Editing a nanobody against a bacterial DUF1273 domain-containing protein

The target is a bacterial DUF1273 domain-containing protein: MVRIGVSGHMNITEPTAVKVYDAVRALLAQHDPNEVVGVSCLARGADSVFARAVLDVGGRLEVVLPSRNYRAVKVKPDHAAEFDALVERAARVRVMDFDDAGRDAYEAANEAVLGSVDRLVAVWDGAAGQSGGTASVVESARARGLPVDVIWPEGAARAAGKKQ

The starting nanobody, numbered sequentially along its chain: QVQLQESGGGLVQAGGSLRLSCVASGRTESPNLMVWFRQAPGKERKFVAAILGRLPMYAESVKGRFTISRDNAKNTVHLQMNSLKPEDTAVYYCHSQYSSDEEEYWGKGTQVTVSS

Predicted starting complex, target first:
Amino acid sequence: MVRIGVSGHMNITEPTAVKVYDAVRALLAQHDPNEVVGVSCLARGADSVFARAVLDVGGRLEVVLPSRNYRAVKVKPDHAAEFDALVERAARVRVMDFDDAGRDAYEAANEAVLGSVDRLVAVWDGAAGQSGGTASVVESARARGLPVDVIWPEGAARAAGKKQ
Amino acid sequence: QVQLQESGGGLVQAGGSLRLSCVASGRTESPNLMVWFRQAPGKERKFVAAILGRLPMYAESVKGRFTISRDNAKNTVHLQMNSLKPEDTAVYYCHSQYSSDEEEYWGKGTQVTVSS
Repeated sequence: MVRIGVSGHMNITEPTAVKVYDAVRALLAQHDPNEVVGVSCLARGADSVFARAVLDVGGRLEVVLPSRNYRAVKVKPDHAAEFDALVERAARVRVMDFDDAGRDAYEAANEAVLGSVDRLVAVWDGAAGQSGGTASVVESARARGLPVDVIWPEGAARAAGKKQ
Repeated sequence: QVQLQESGGGLVQAGGSLRLSCVASGRTESPNLMVWFRQAPGKERKFVAAILGRLPMYAESVKGRFTISRDNAKNTVHLQMNSLKPEDTAVYYCHSQYSSDEEEYWGKGTQVTVSS
């Protein structure tokens, strides 16, 4: 069994999500699908693209939710359908011991992911970010001695805002 | 037009039990997420319990005392509330979301009053 966690940007463009999906599948193809376990928090963007790729190659998905109310309060309607479909297909759902998803809950979820995996996939443009973001998770993974595969395909972009 | 109707509230002595129900109407499919929130006077609305598909989740303050369940045939969620305490006194609101749309639905609430 190889256990692979994900962290990464939530606000990636749809063309980027397609490229990230393809890159994740190529990375997962290096392993026997019967041995692949993907660990994701199912945020929109990176987390969900990774989770879908894990399931599509025949791997097992494990979900980590930061809090008991996470789906009810933090998953917005435009992400809910994908979130629910992925949870339904998950082999396990772990809920962190918090009622609400504050900073401590997100940190606990990140620690749970990193503590349960052999390597990390980071969908990340390399930029330093705010505390608790992708850069911080990558730093923590590397401090633990976990291999980190950074995925940012050529032409990848974050969503800057609405365009008409 | 989805509508949510709560029922089963009332007055009960501490240590007693109540069973809340929330019926979703206006669609034939069941909502994927059904949630109970509560709001005490002058307080913010707080999460109590949810059921996502078949996965129940409970706030720490009600874990072990409350049980959320759904009725497969009737688009109904139940909240069995045992070992009630005065601090459980609140208006209880049903909330739901359907996987097929981006809309959120709320009931009008049902009063639960637990006397000491």

All structures and binding outcomes here are computational predictions, not assay results.

Q: In the binder's CDR3, Gln97 hydrogen-bonds to target Arg71, and Glu102 rests against target Pro77 and Asp78. Is Q97V+E102W predicted to help, hurt or be neutral?

A: It hurts badly, leaving no reliable binding arrangement. Valine's side chain cannot hydrogen-bond to arginine, and tryptophan adds considerable bulk, so either edit could be responsible.

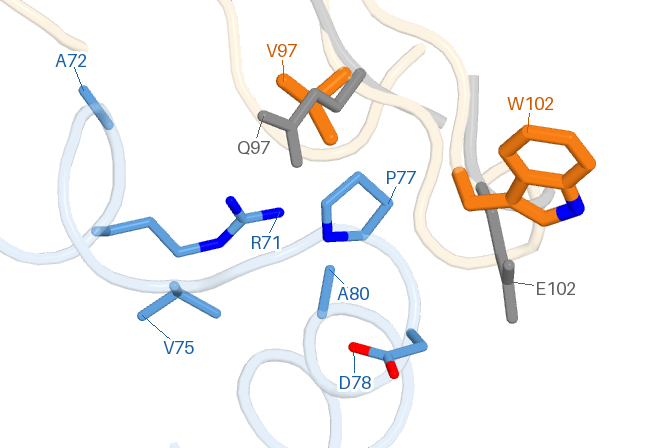
Q97V+E102W near target Arg71, Pro77 and Asp78, with old side chains gray, new ones orange and target residues blue. Only one of the repeated predictions is pictured each time, with dashes for its possible hydrogen bonds; only those that persist from model to model count as bonds in the text.

Q: Binder Leu33, in CDR1, lies against target Arg71, the partner of binder Gln97. Is L33K+Q97N expected to enhance affinity, reduce it or leave it unchanged?

A: Predicted affinity falls sharply, and no convincing complex forms. Lysine may repel the arginine, while asparagine may be too short to keep the hydrogen bond.

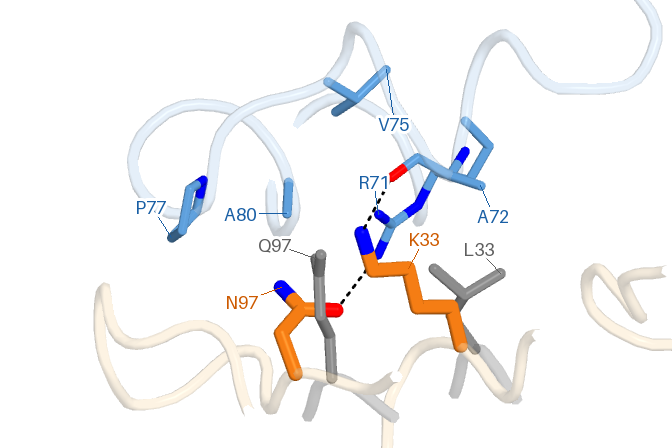
L33K+Q97N near target Arg71 and Ala72.

Q: Binder Leu33 touches target Arg71, while Asp101 in CDR3 has no steady partner. With L33I+D101G, how would the mutant fare against the best design so far?

A: Likely far worse. Ile33 still reaches Arg71, but the binder shifts, losing contacts with target Ala72, Pro77 and Asp78. Isoleucine branches closer to the backbone and glycine loosens a loop, either of which might unsettle the fit.

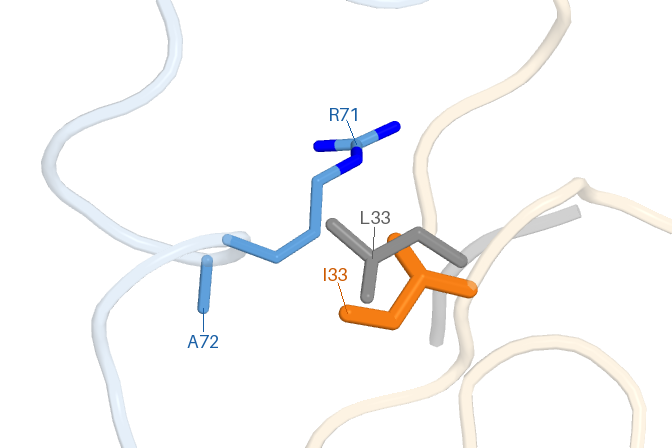
L33I beside target Arg71 and Ala72.

Q: Binder Leu33 and Leu52, in CDR2, both lean on target Arg71. Does L33Y+L52K leave predicted binding better or worse?

A: Much worse, with no dependable placement on the target. A positive lysine beside Arg71 is a plausible cause, though the larger tyrosine may contribute.

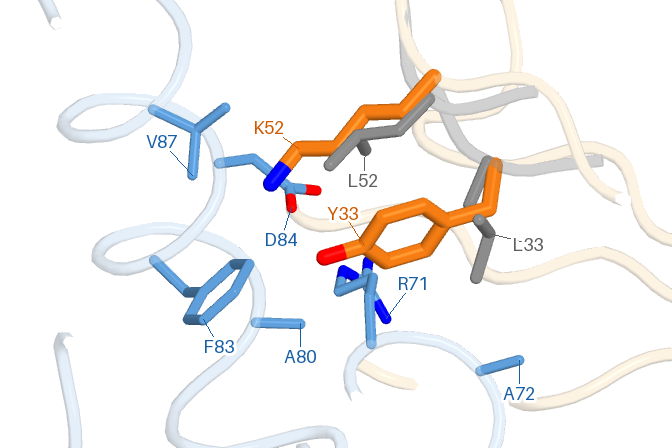
L33Y+L52K laid onto the earlier design's pose, near target Arg71, Phe83 and Asp84.

Q: Binder Leu33 meets target Arg71, and Glu104 in CDR3 meets target Pro77. How would you rate the predicted effect of L33I+E104N?

A: It hurts greatly, and the binder finds no settled position. Both mutants with Ile33 fare poorly, which casts suspicion on its shape, although neither tests it alone.

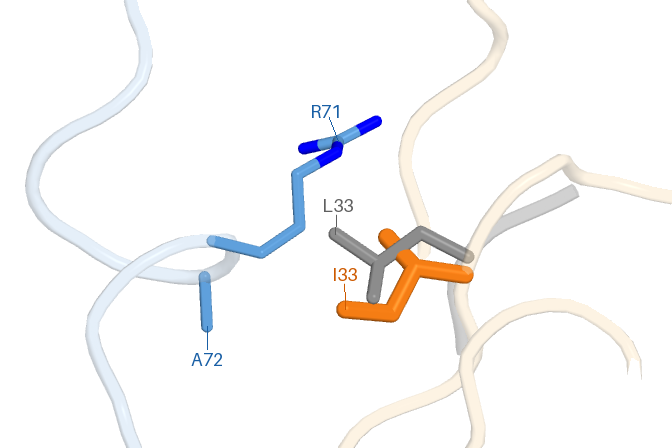
L33I next to target Arg71 and Ala72.

Q: Binder Tyr58, in CDR2, makes a backbone hydrogen bond with target Arg68, and Gln97 bonds to target Arg71. What should Y58N+Q97W do to computed affinity?

A: It reduces it severely, and the complex becomes uncertain. Tryptophan probably makes a poor substitute for a slim polar partner of Arg71. Asparagine retains the backbone atoms at 58, but losing the ring could still matter.

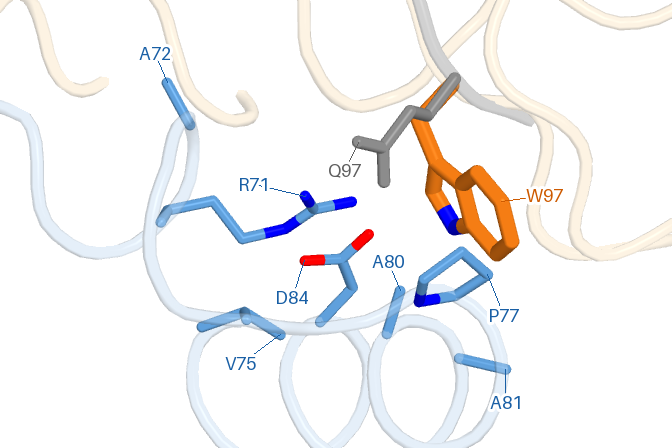
Q97W near target Arg71, Pro77 and Asp84.

Q: Binder Leu33 contacts target Arg71, and Gly53 in CDR2 has no lasting contact. Were the binder to carry L33F+G53S, how would it compare?

A: Likely better, and both edits are kept. Phe33 covers target Arg71 and Ala72, while Ser53 hydrogen-bonds to target Glu88. Binder Phe37 also gains target Ala72, and binder Leu52 gains target Phe83. A flat ring may suit this helical surface and a hydroxyl suits a carboxylate, but the credit cannot be divided.

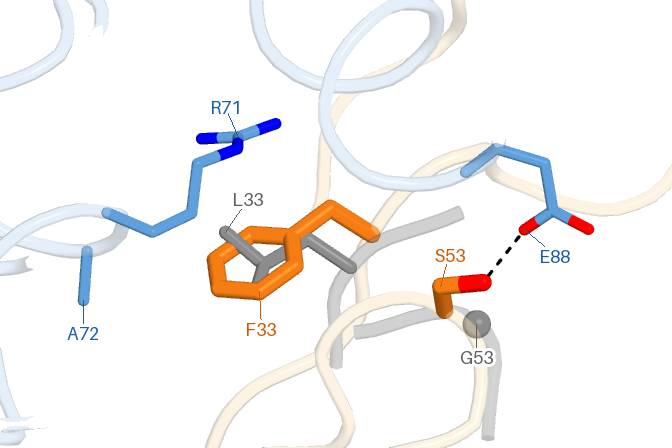
L33F+G53S with target Arg71, Ala72 and Glu88.

Q: Binder Phe33 now covers target Arg71 and Ala72, and Leu52 touches target Arg71, Phe83 and Val87. Is predicted binding better or worse with F33M+L52R?

A: Far worse, with no trustworthy docking. Methionine gives up the rigid ring, and arginine brings positive charge to a partly nonpolar patch beside Arg71. As with Lys52, that charge may be unwelcome.

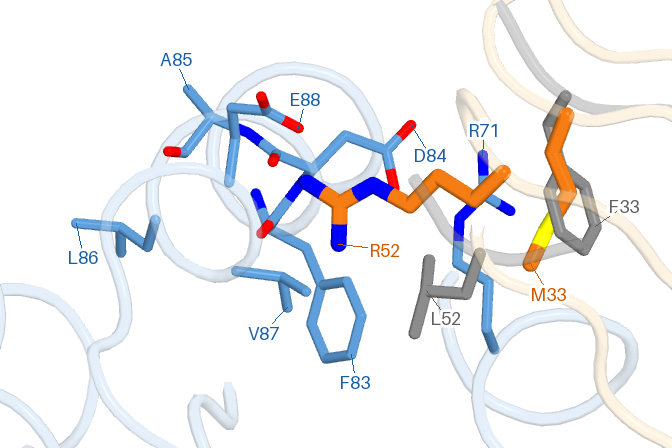
F33M+L52R laid onto the earlier design's pose, near target Arg71, Phe83 and Val87.

Q: Binder Met57, in CDR2, only grazes target Arg68 and Val95, while Gln97 hydrogen-bonds to target Arg71. In the prediction, does M57F+Q97D help, hurt or change little?

A: It helps, and both edits join the best design so far. Phe57 settles against Leu65 and Val95 on the target's strands, and binder Asp97 forms a salt bridge with Arg71. Binder Asn32 and Ser53 gain contacts with target Glu88, while Leu52 trades target Arg71 and Phe83 for Asp84, and Phe37 loses target Ala72. Fuller nonpolar contact and charge pairing could each explain the gain.

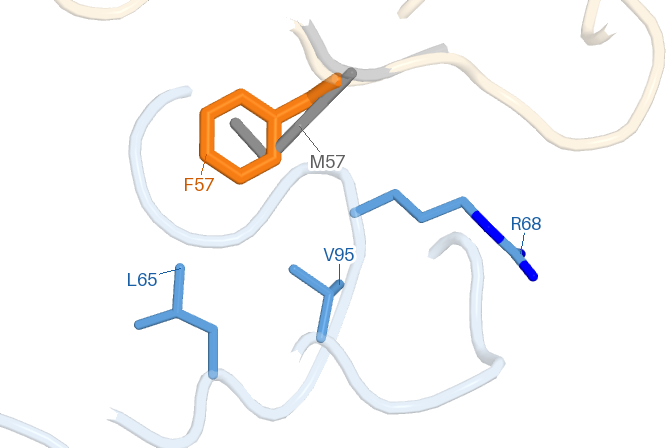
M57F beside target Leu65, Arg68 and Val95.

Q: Binder Ala59, in CDR2, brushes target Arg68 and Asp99, and Glu104 now just skims target Pro77. Would you class A59S+E104F as enhancing, reducing or neutral for predicted affinity?

A: Affinity-reducing, though less drastically than the earlier losses. Phe104 rests on Pro77 and Ser59 stays marginal, but binder Asn32 and Ser53 lose contacts with target Glu88. The new ring contact apparently fails to offset losses elsewhere.

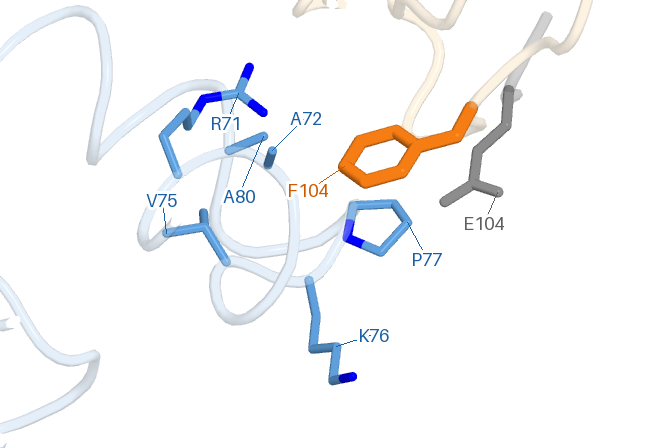
E104F near target Val75, Lys76 and Pro77.

Q: Binder Leu55, in CDR2, sits against target Val93, and Phe57 against target Leu65 and Val95. How would L55F+F57H fare relative to the best design so far?

A: Likely much worse, as no credible complex emerges. Histidine is smaller and more polar than phenylalanine and may suit those greasy strand residues poorly. This mutant cannot separate that effect from the added bulk at 55.

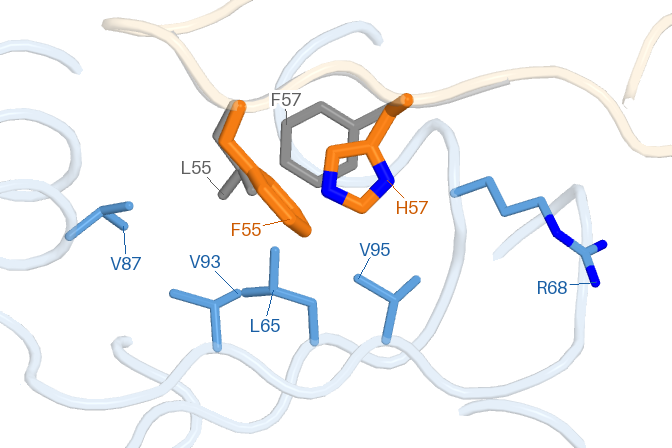
L55F+F57H laid onto the earlier design's pose, near target Leu65, Val93 and Val95.

Q: Binder Leu55 touches target Val93, and Asp101 still lacks a steady partner. Does L55F+D101T make modelled binding better or worse?

A: Better, and both edits carry forward. Phe55 spans target Val87 and Val93, and Thr101 meets target Pro77 and Asp78, perhaps more easily without a negative charge. Binder Arg54 bonds to the backbone of target Ala90, Phe57 reaches target Val93, and Leu52 regains target Phe83. Binder Asn32 loses its bond to target Glu88, and Val35 leaves target Ala72. Since Phe55 is accommodated here, His57 looks the likelier culprit in the previous mutant.

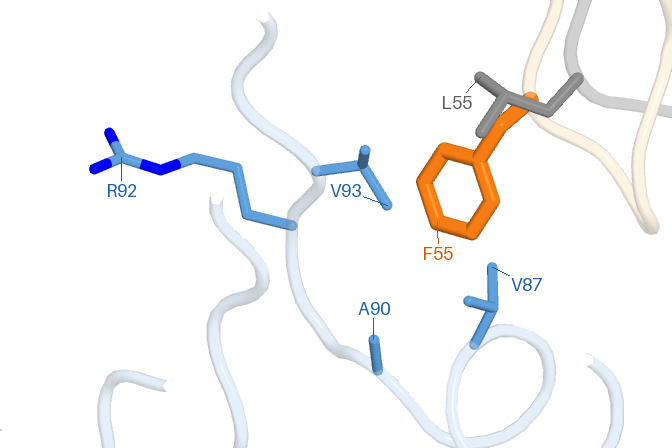
L55F beside target Val87, Ala90 and Val93.

Q: Binder Leu52 nestles against target Phe83, Asp84 and Val87, while Ala59 lightly touches target Arg68 and Asp99. What is your rating of L52V+A59T?

A: It is predicted to hurt greatly. Thr59 gains a hydrogen bond to Asp99, but Val52 contacts only target Arg71. Binder Glu60 loses its close fit with Arg68 and its backbone bond to Asp99, and Phe47 leaves target Ala72. Valine may be too short for leucine's patch, and a few new contacts elsewhere do not compensate.

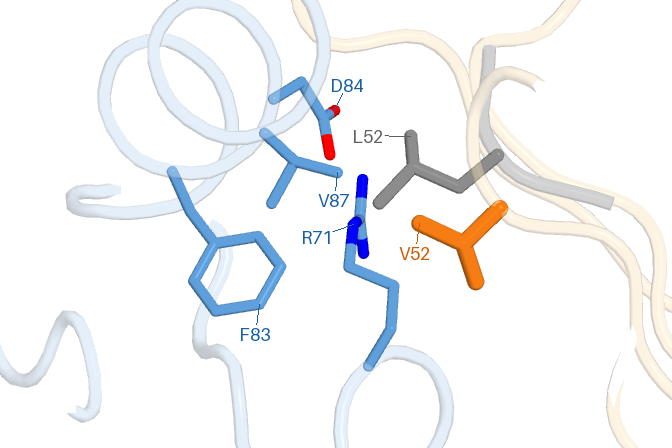
L52V near target Arg71, Phe83, Asp84 and Val87.

Q: Binder Leu52 contacts target Phe83, Asp84 and Val87, and Phe55 covers target Val87 and Val93. Which way does L52V+F55G move predicted affinity?

A: Steeply down, with no well-defined complex. Both edits remove nonpolar bulk around Val87, probably leaving too little to hold CDR2 in place.

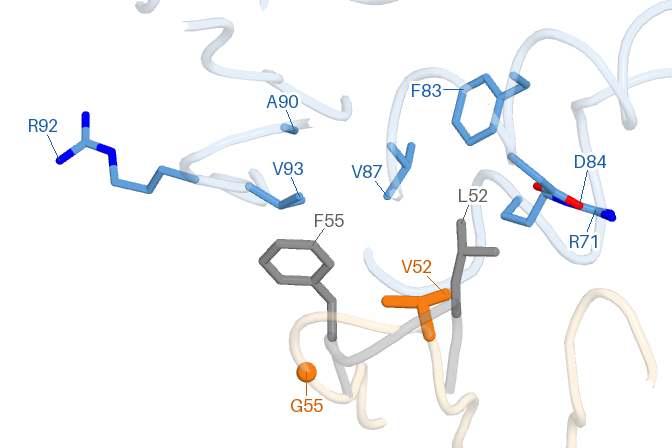
L52V+F55G laid onto the earlier design's pose, near target Phe83, Val87 and Val93.

Q: Binder Phe33 lies over target Arg71 and Ala72, and Ala59 makes only faint contact with target Arg68 and Asp99. How would a mutant carrying F33Q+A59Q fare?

A: Likely far worse. Gln33 keeps Arg71 but not Ala72, and Gln59 remains peripheral. Despite some gains elsewhere, binder Ser99 loses its hydrogen bond to target Asp84, and Thr101 leaves target Pro77. The ring at 33 may help position CDR3, though that edit is not isolated.

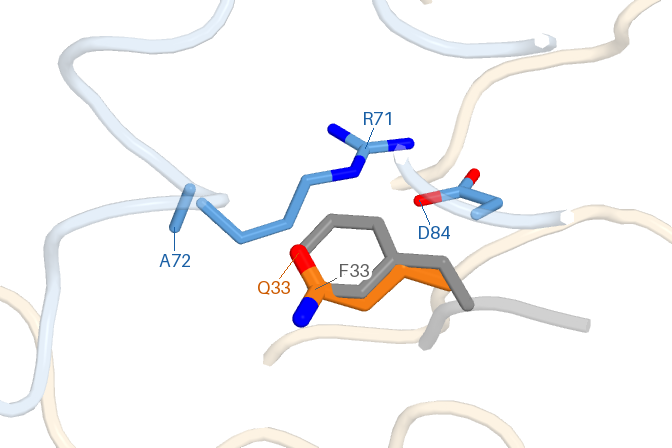
F33Q near target Arg71, Ala72 and Asp84.

The best design overall carries L33F+G53S+L55F+M57F+Q97D+D101T. It is predicted to bind far better than the starting nanobody, with a confidently modelled interface.

Its sequence is: QVQLQESGGGLVQAGGSLRLSCVASGRTESPNFMVWFRQAPGKERKFVAAILSRFPFYAESVKGRFTISRDNAKNTVHLQMNSLKPEDTAVYYCHSDYSSTEEEYWGKGTQVTVSS

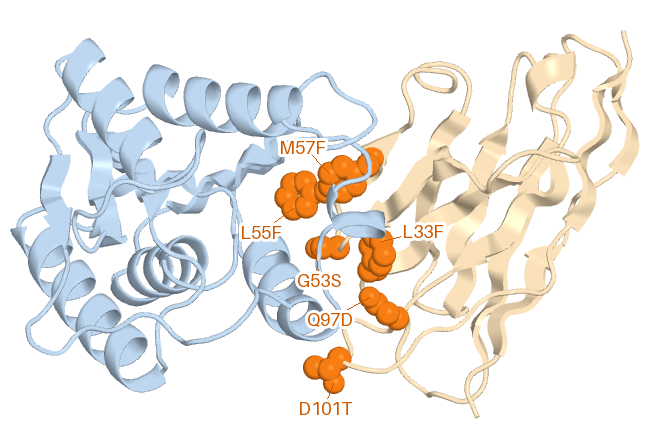
The whole final complex, with the target pale blue, the binder pale orange and side chains that differ from the start as orange spheres.

Because every edit came in a pair, the preferences at single positions are inferences. The predictions favor a substantial nonpolar face on CDR2: Leu52 against target Phe83 and Val87, Phe55 across target Val87 and Val93, and Phe57 on target Leu65, Val93 and Val95. Beside these, a small polar Ser53 meets target Glu88, and binder Arg54 bonds to the backbone of target Ala90.

At target Arg71, they favor phenylalanine at binder position 33 and an acidic side chain at 97, even though the latter lies near the like charge of target Asp84. Binder Ser99 hydrogen-bonds to that aspartate, and a small, neutral Thr101 fits against target Pro77 and Asp78. The unedited framework also contributes: Phe47 rests on target Arg68, Asn69 and Ala72, and Glu60 forms a salt bridge with Arg68.

The predictions argue against positive charge at binder positions 33 or 52, trading Phe33 for isoleucine, methionine or glutamine, shrinking 52 or 55, a polar ring at 57, and valine, asparagine or tryptophan at 97. They also warn that a new contact at 59 or 104 can come with losses elsewhere, so an edit is best judged across the whole interface.